Side-chain substitutions in a minibinder for a Corynebacterium stress protein

Our target is a stress protein from Corynebacterium, or possibly one domain of it. The site is a beta strand with an available backbone edge, flanked by helices and loops.

Target sequence: MHSYNSIAVGTDGSPTSLVAVRAAASLARVYDAQLTVICAHYTASGSMLNSTNAELSKIDIVTETGSQEILARARAIAEEEQAPRINVVSKAGQPANVLLESVAEYEVDLLVVGNKGMRSLAGRLFGNIPGNVAKKAPVDVMLVDTRAEGHD

Starting minibinder, 88 residues: SREEIARLGRRFAREAPRLSPDELVDRARALEREIARILPGRAPRVYPRLRRPDSRRRRGRERPEPLYDPDSRILPVSVDLPPDPDDQ

Modelled complex:
């Protein structure tokens, strides 16, 4: 049976990222997988302003306290979806580094991303876009989007 | 019909490797609308899933058959990434 054991989802608290949290939590229930919800934050002791990645510069900076509020909301969503094991993680650093570290640390085999910046970043890190430095990582990436307001 | 949905999924899988992440999402939304016409009232949400050909995750024994899991109400549509050229 095709199965996932460790599902991760990134959130910055935006509505699109919270849709991704709900989708990831629903899959964690179906696959009986651990769900790790990850929020990157800026620390006062960090001087991470030397990043030159233009895609990451469009992602809002989240304080450590703000990340706790975001993760509390994300946990509530995951509980509504009945994810069996929910881990919420606030990490200091640039979102790209946080994603790479988390995929390794939690042995993630499915990464769910929802907002536009995170989808582009995950596609570069884990997808088939040229220059992908993480092409050999054993992780699938699911792309969630609510930006298309088409009628159904 | 189930055959029509399967045909739509195969078309998506054939075209998807050439698409950017944003194009994949747009195409998946279009597929979701097509499925909604076939299954009114209970269409799933459709999301692209980028899959590595790598063995370590599932032991690589065989491809998963179902594209839809009714318990999740999510239909992941797989994009099988091409083998890394560095792997030959």
């Amino acid at each position: 049976m095709h199965s996932y054991n460790s599902i991760a989802v990134g959130t910055d608290g935006s509505p699109t990222s919270l849709v991704a949290v709900r989708a990831a939590a629903s899959l964690a229930r179906v696959y009986d997988a651990q769900l790790t919800v990850i929020c990157a934050h800026y620390t006062a002791s960090g001087s991470m302003l030397n990043s030159t990645n233009a895609e990451l510069s469009k992602i809002d900076i989240v304080t450590e306290t703000g990340s706790q509020e975001i993760l509390a909301r994300a946990r509530a969503i995951a509980e509504e979806e009945q994810a069996p094991r929910i881990n919420v993680v606030s990490k200091a650093g640039q979102p790209a580094n946080v994603l790479l570290e988390s995929v390794a640390e939690y042995e993630v085999d499915l990464l769910v991303v929802g907002n536009k910046g995170m989808r582009s970043l995950a596609g570069r890190l884990f997808g088939n876009i040229p220059g992908n430095v993480a092409k050999k990582a054993p992780v699938d990436v699911m792309l969630v989007d609510t930006r298309a307001e088409g009628h159904d | 019909s189930r055959e029509e949905i399967a045909r739509l999924g195969r078309r998506f899988a054939r075209e998807a490797p050439r698409l950017s992440p944003d194009e994949l999402v747009d195409r998946a939304r279009a597929l979701e609308r097509e499925i909604a016409r076939i299954l009114p009232g209970r269409a799933p949400r459709v999301y692209p899933r980028l899959r590595r050909p790598d063995s370590r995750r599932r032991r690589g024994r065989e491809r998963p058959e179902p594209l839809y899991d009714p318990d999740s109400r999510i239909l992941p549509v797989s994009v099988d990434l091409p083998p890394d050229p560095d792997d030959q």

Every structure and effect here is predicted, and none rests on a binding measurement.

At the start, the binder's first strand pairs with the target's backbone at Val141 and Leu143. Its second helix lies over target Leu143 and Asp145, while its second and third strands meet the target helix carrying Ala23, Leu27 and Val30. Each round alters the running best, initially this starting design, and is compared with it.

1. We begin with glutamate in place of Tyr47, in the binder's first strand. The predicted effect is strongly negative. The tyrosine rests against target Met142 and Val144, and with glutamate the binder cannot be placed reliably. A charged carboxylate is probably a poor replacement for an aromatic ring on this nonpolar patch.

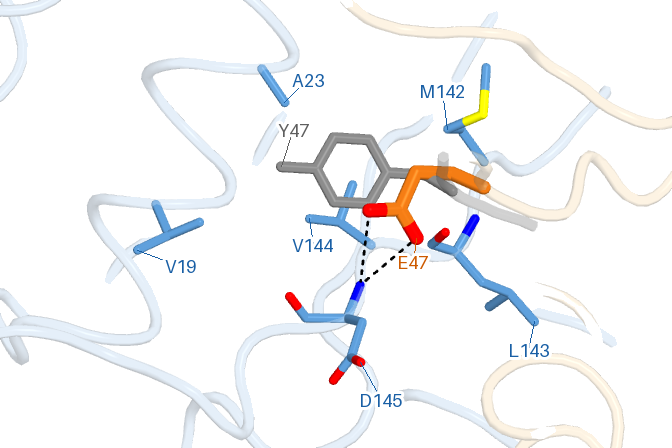
Glutamate (orange) in place of binder Tyr47 (gray), with target residues including Met142 and Val144 in blue. Throughout, dashed lines are the polar contacts of just the one model drawn; the description keeps to bonds found in a majority of the models.

2. Next come valine in place of Leu81 and asparagine in place of Asp87, both in the binder's tail. Predicted binding is about the same. The pose shifts and a faint contact between Leu81 and target Phe126 disappears, while binder position 87 has no lasting partner either way. Neither substitution is kept.

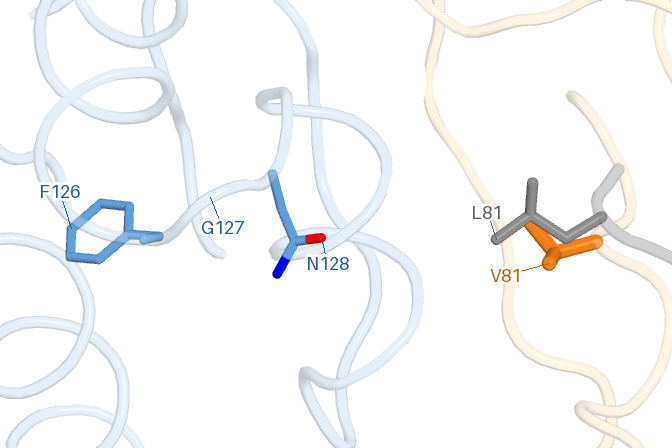
Valine in place of binder Leu81, with target Phe126, Gly127 and Asn128.

3. With glutamate in place of Arg33 in its second helix and glycine in place of Ser72 in a loop, the binder underperforms badly in silico. Arg33 only grazes target Asp152, and Ser72 hydrogen-bonds through its backbone to target Ser26. The variant has no dependable binding geometry. Glycine may loosen the loop, but the charge reversal could also be responsible.

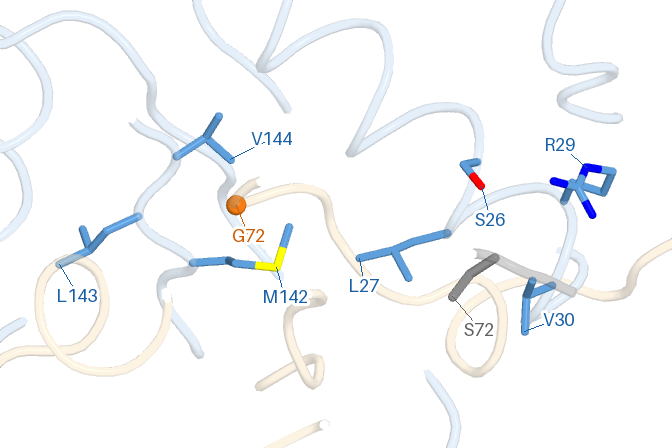
Glycine in place of binder Ser72, overlaid on the earlier pose, with target Ser26, Leu27 and Val30.

4. The binder's first strand takes serine in place of Pro48 and valine in place of Leu50. The modelled interaction gets weaker. The original residues form backbone hydrogen bonds with target Leu143 and Val141, respectively, and the variant's placement is uncertain. These side chains may help hold the strands together, though we cannot separate their effects.

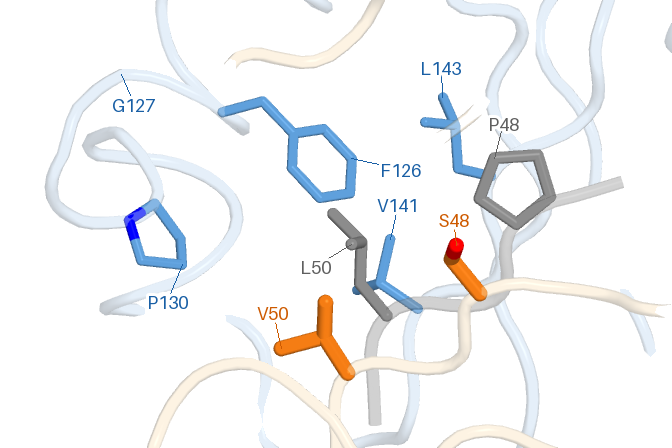
Serine and valine in place of binder Pro48 and Leu50, with target Phe126, Val141 and Leu143.

5. Now we have asparagine in place of binder Tyr47 and isoleucine in place of Arg52, just beyond the first strand. This variant is predicted to bind far worse. It gives up both the ring against target Met142 and Val144 and the side chain that hydrogen-bonds to target Phe126's backbone, and no trustworthy complex emerges. Either loss could matter.

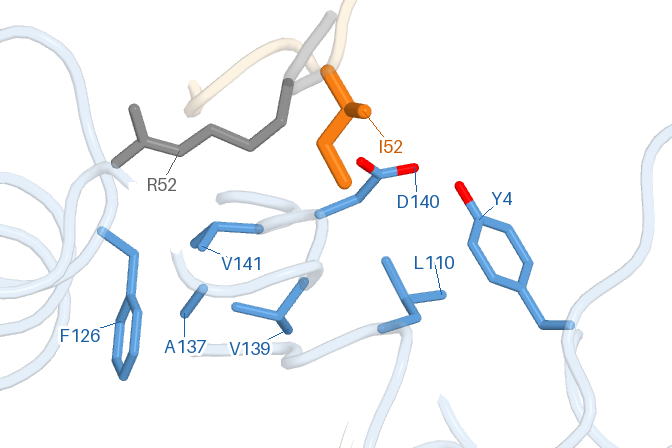
Isoleucine in place of binder Arg52, overlaid on the earlier pose, with target Phe126, Ala137 and Asp140.

6. Glutamate in place of Leu24, in the binder's second helix, has a large negative predicted effect. Leucine makes a hydrophobic contact with target Leu143, whereas glutamate leaves the binder's position unresolved. The likely cost is burying a charge beside the paired strands.

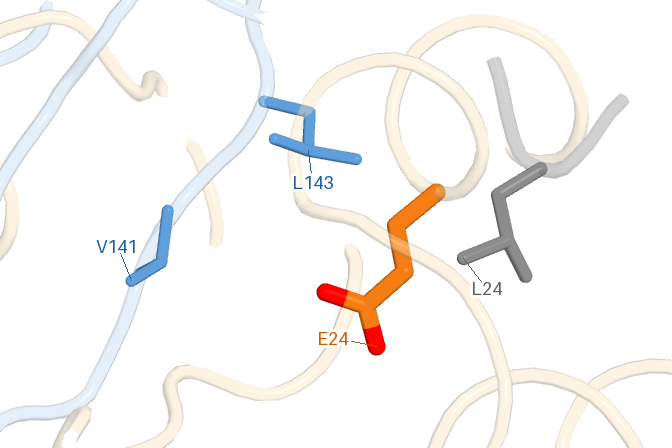
Glutamate in place of binder Leu24, overlaid on the earlier pose, with target Val141 and Leu143.

7. In the same binder helix, leucine in place of Asp22 leaves predicted binding essentially unchanged. The pose shifts, and a salt bridge to target Arg119 gives way to nonpolar contact with target Met118. One interaction may compensate for the other. The starting design remains the running best.

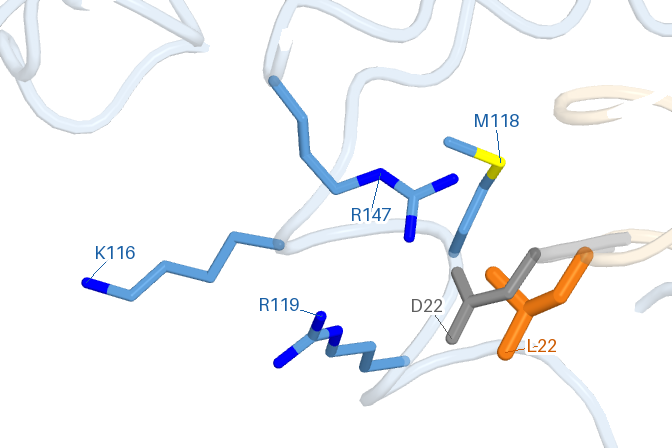
Leucine in place of binder Asp22, with target Met118, Arg119 and Arg147.

8. This round puts valine in place of Arg49 in the binder's first strand and glutamate in place of Asp54 in its third helix. The variant outperforms the running best in silico. Arginine's hydrogen bond to target Tyr4 is exchanged for valine's contact with target Met142, while position 54 has no steady partner. In the shifted pose, binder Ser55, Arg59 and Asp69 gain polar contacts with target Asp140, Asp109 and Arg29, respectively. Valine suits strands and nonpolar neighbours, which may contribute, but its effect is not isolated. Both substitutions carry forward.

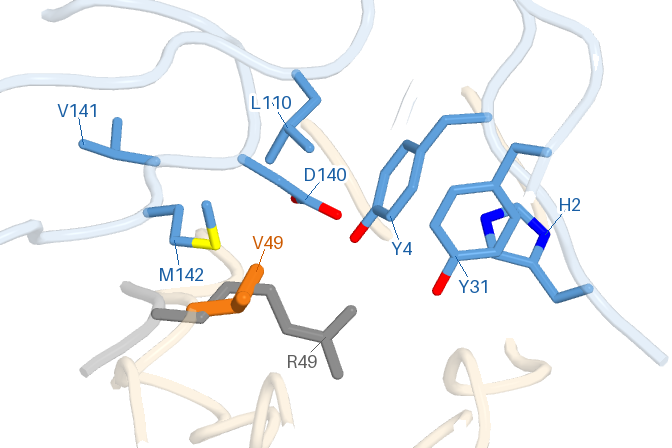
Valine in place of binder Arg49, with target Tyr4, Leu110 and Met142.

9. Back in the binder's tail, glutamate in place of Asp84 and proline in place of Asp87 have a neutral predicted effect. Asp84 merely brushes target Gly127, and neither new residue engages the target consistently, so little seems to be at stake. The running best stands.

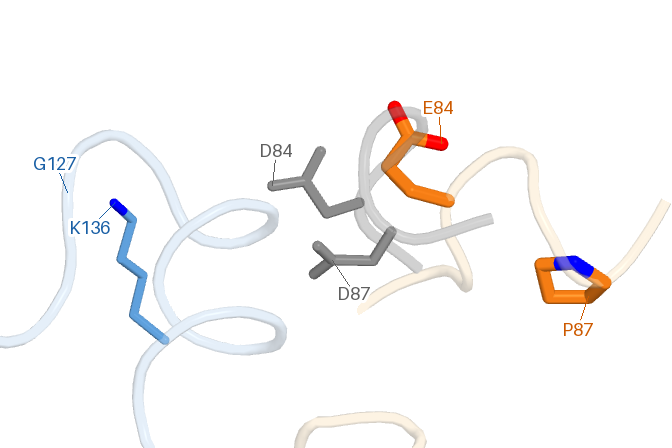
Glutamate and proline in place of binder Asp84 and Asp87, with target Gly127 and Lys136.

10. With leucine in place of Ile74, in the binder's third strand, the modelled interaction gets weaker. Isoleucine touches target Ala23, and leucine also reaches target Ser26 and Leu27. Elsewhere, however, binder Pro21 and Leu50 lose target Phe126, and binder Val25 loses target Met118. The beta-branched isoleucine may seat the whole binder better, so a local gain in contact can mislead us.

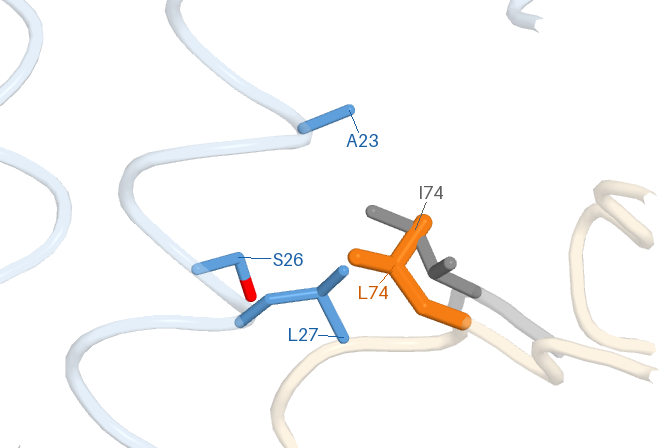
Leucine in place of binder Ile74, with target Ala23, Ser26 and Leu27.

11. Here glutamate goes in place of both Pro48, in the binder's first strand, and Arg63, in a loop. The design is predicted to bind much worse. The backbone hydrogen bond from position 48 to target Leu143 survives, but Arg63's glancing contact with target His2 goes, and binder Val25 leaves target Asp145. Such modest changes hardly explain the drop. Lost proline rigidity or added negative charge might.

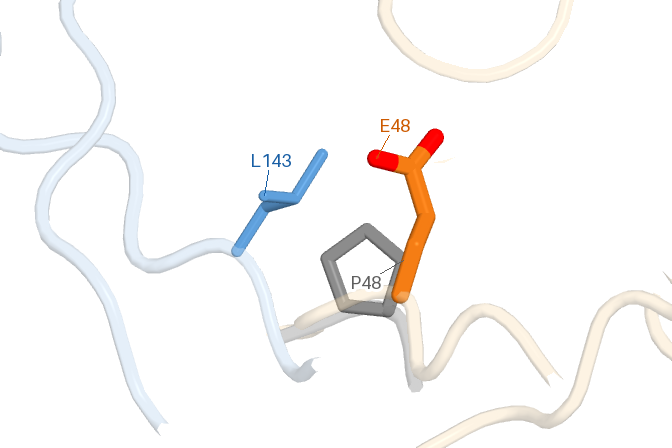
Glutamate in place of binder Pro48, with target Leu143.

12. Valine in place of Pro76, in the binder's third strand, has a positive predicted effect. Proline only skims target Leu27, Tyr31 and Met142. Valine settles against Leu27, as does binder Ile74, although binder Asp69 loses its salt bridge to target Arg29. Valine probably supports a more regular strand while presenting a nonpolar surface to the target helix. It joins the running best.

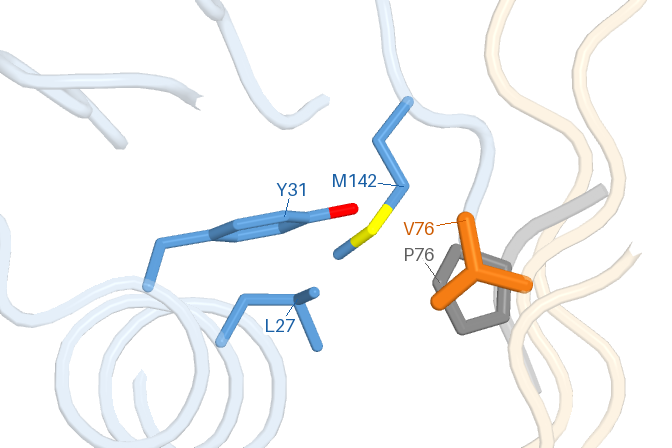
Valine in place of binder Pro76, with target Leu27, Tyr31 and Met142.

13. A binder loop receives glutamine in place of Arg18, and the modelled interaction holds level. Neither side chain has a persistent target contact, which fits that result. Arginine stays.

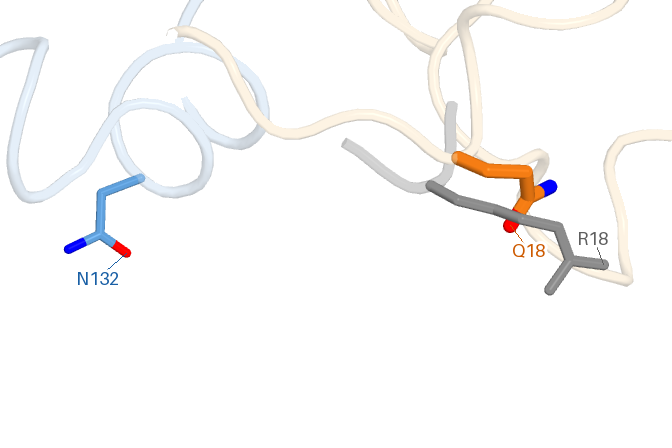
Glutamine in place of binder Arg18, with target Asn132.

14. With tryptophan in place of Leu50, in its first strand, the binder underperforms in silico. Leucine lies against target Phe126 and Leu143. Tryptophan keeps Leu143 and the backbone bond to target Val141, but leaves Phe126 and reaches target Pro130 and Ala134. The pose shifts, and binder Leu24 and Pro48 come away from target Leu143. The bulky ring appears to find room at its neighbours' expense.

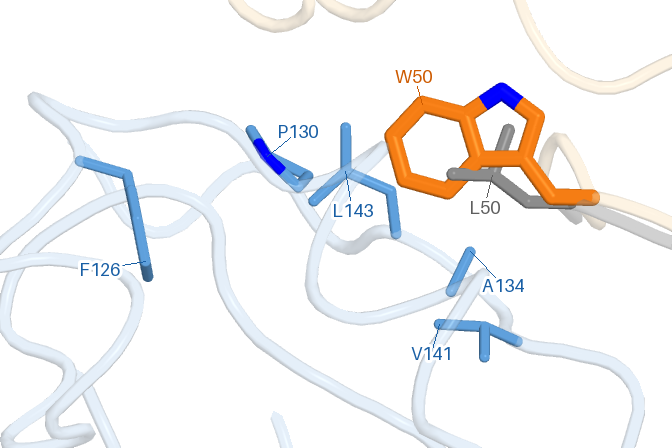
Tryptophan in place of binder Leu50, with target Phe126, Pro130, Ala134 and Leu143.

15. Next are serine in place of Val25 and alanine in place of Ser55, in the binder's second and third helices. The modelled interaction gets stronger. Ser25 stays against target Asp145 but trades valine's contacts with target Met118 and Leu143 for a hydrogen bond to target Asn115, which binder Asp22 now also engages. Ala55 gives up a hydrogen bond to target Asp140 and rests on target Pro138. Each may better match the polarity of its surroundings, but we cannot divide the credit. Both are kept.

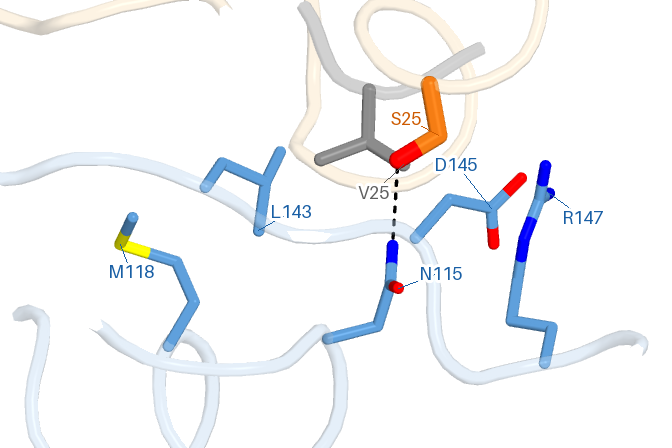
Serine in place of binder Val25, with target Asn115, Met118 and Asp145.

16. Aspartate in place of Glu54 in the binder's third helix, with proline in place of Asp86 in its tail, makes no appreciable predicted difference. Glu54's contact with target Lys135 and Asp86's marginal one with target Asn128 both vanish. They may be dispensable, or offset by gains such as binder Leu50 meeting target Met118. Neither substitution is retained.

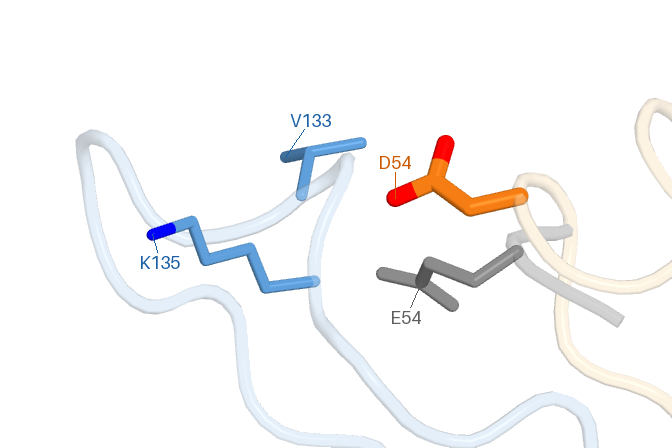
Aspartate in place of binder Glu54, with target Val133 and Lys135.

17. With lysine in place of Tyr47, in the first strand, the binder is predicted to bind worse. By now the tyrosine spans target Ala23, Leu27, Met142 and Val144. Lysine keeps only Met142, and binder Ile74 also loses target Leu27. As with glutamate, a flexible, charged side chain seems unable to bridge the target's helix and strand as the ring does.

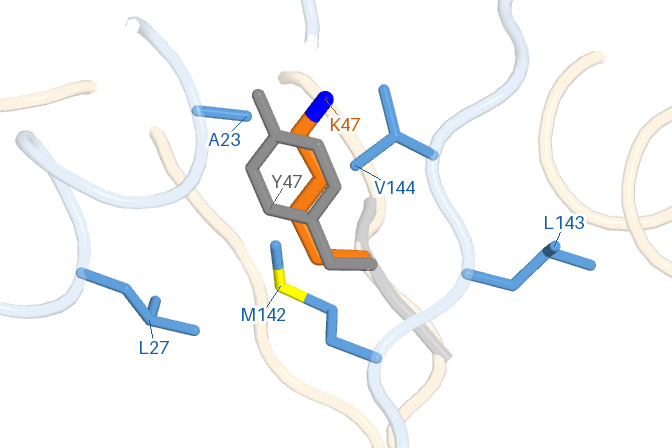
Lysine in place of binder Tyr47, with target Ala23, Leu27, Met142 and Val144.

18. We turn to tyrosine in place of the binder's loop residue Arg52 and phenylalanine in place of Val76 in its third strand. The predicted effect is negative. Arginine hydrogen-bonds to the backbone of target Leu125, Ala134, Ala137 and Val139, whereas tyrosine simply leans on target Ala137 and Val141. Phenylalanine meets target Leu27 and Met142, where valine's contacts have become light, and binder Asp22 and Ser25 lose target Asn115. Losing arginine's network is a plausible cause, but the larger residue at binder position 76 may share the blame.

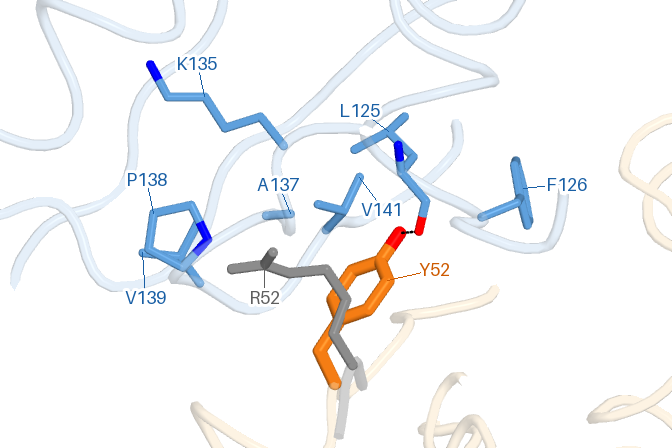
Tyrosine in place of binder Arg52, with target Leu125, Ala137, Val139 and Val141.

The best design overall is the one from round 15, which is predicted to bind far better than the start. It differs by carrying Ser25, Val49, Glu54, Ala55 and Val76.

Final sequence: SREEIARLGRRFAREAPRLSPDELSDRARALEREIARILPGRAPRVYPVLRRPEARRRRGRERPEPLYDPDSRILVVSVDLPPDPDDQ

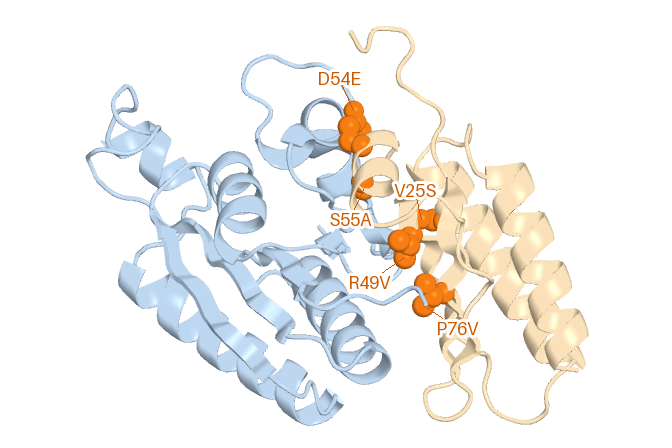
The whole final complex, with the target pale blue, the binder pale orange and the side chains that differ from the start as orange spheres.

So what does this target want from a binder? The predictions favor a strand paired with target Val141 and Leu143. On that binder strand, they favor tyrosine at 47 to cover the nonpolar patch, proline at 48, a compact hydrophobic residue at 49 and leucine at 50, followed by arginine at 52 to donate hydrogen bonds to the target's backbone. The evidence for 48, 49 and 52 comes from paired substitutions and is less certain.

Around this core, the models prefer binder Leu24 against target Leu143, and beta-branched side chains at binder positions 74 and 76 near target Leu27. Serine at binder position 25 and alanine at 55 are favored as a pair, while Arg18, Asp22 and the binder's tail tolerate the substitutions tried. The predictions argue against charge at binder positions 24 and 47, a bulky ring at 50, and any new local contact that unseats the rest of the interface.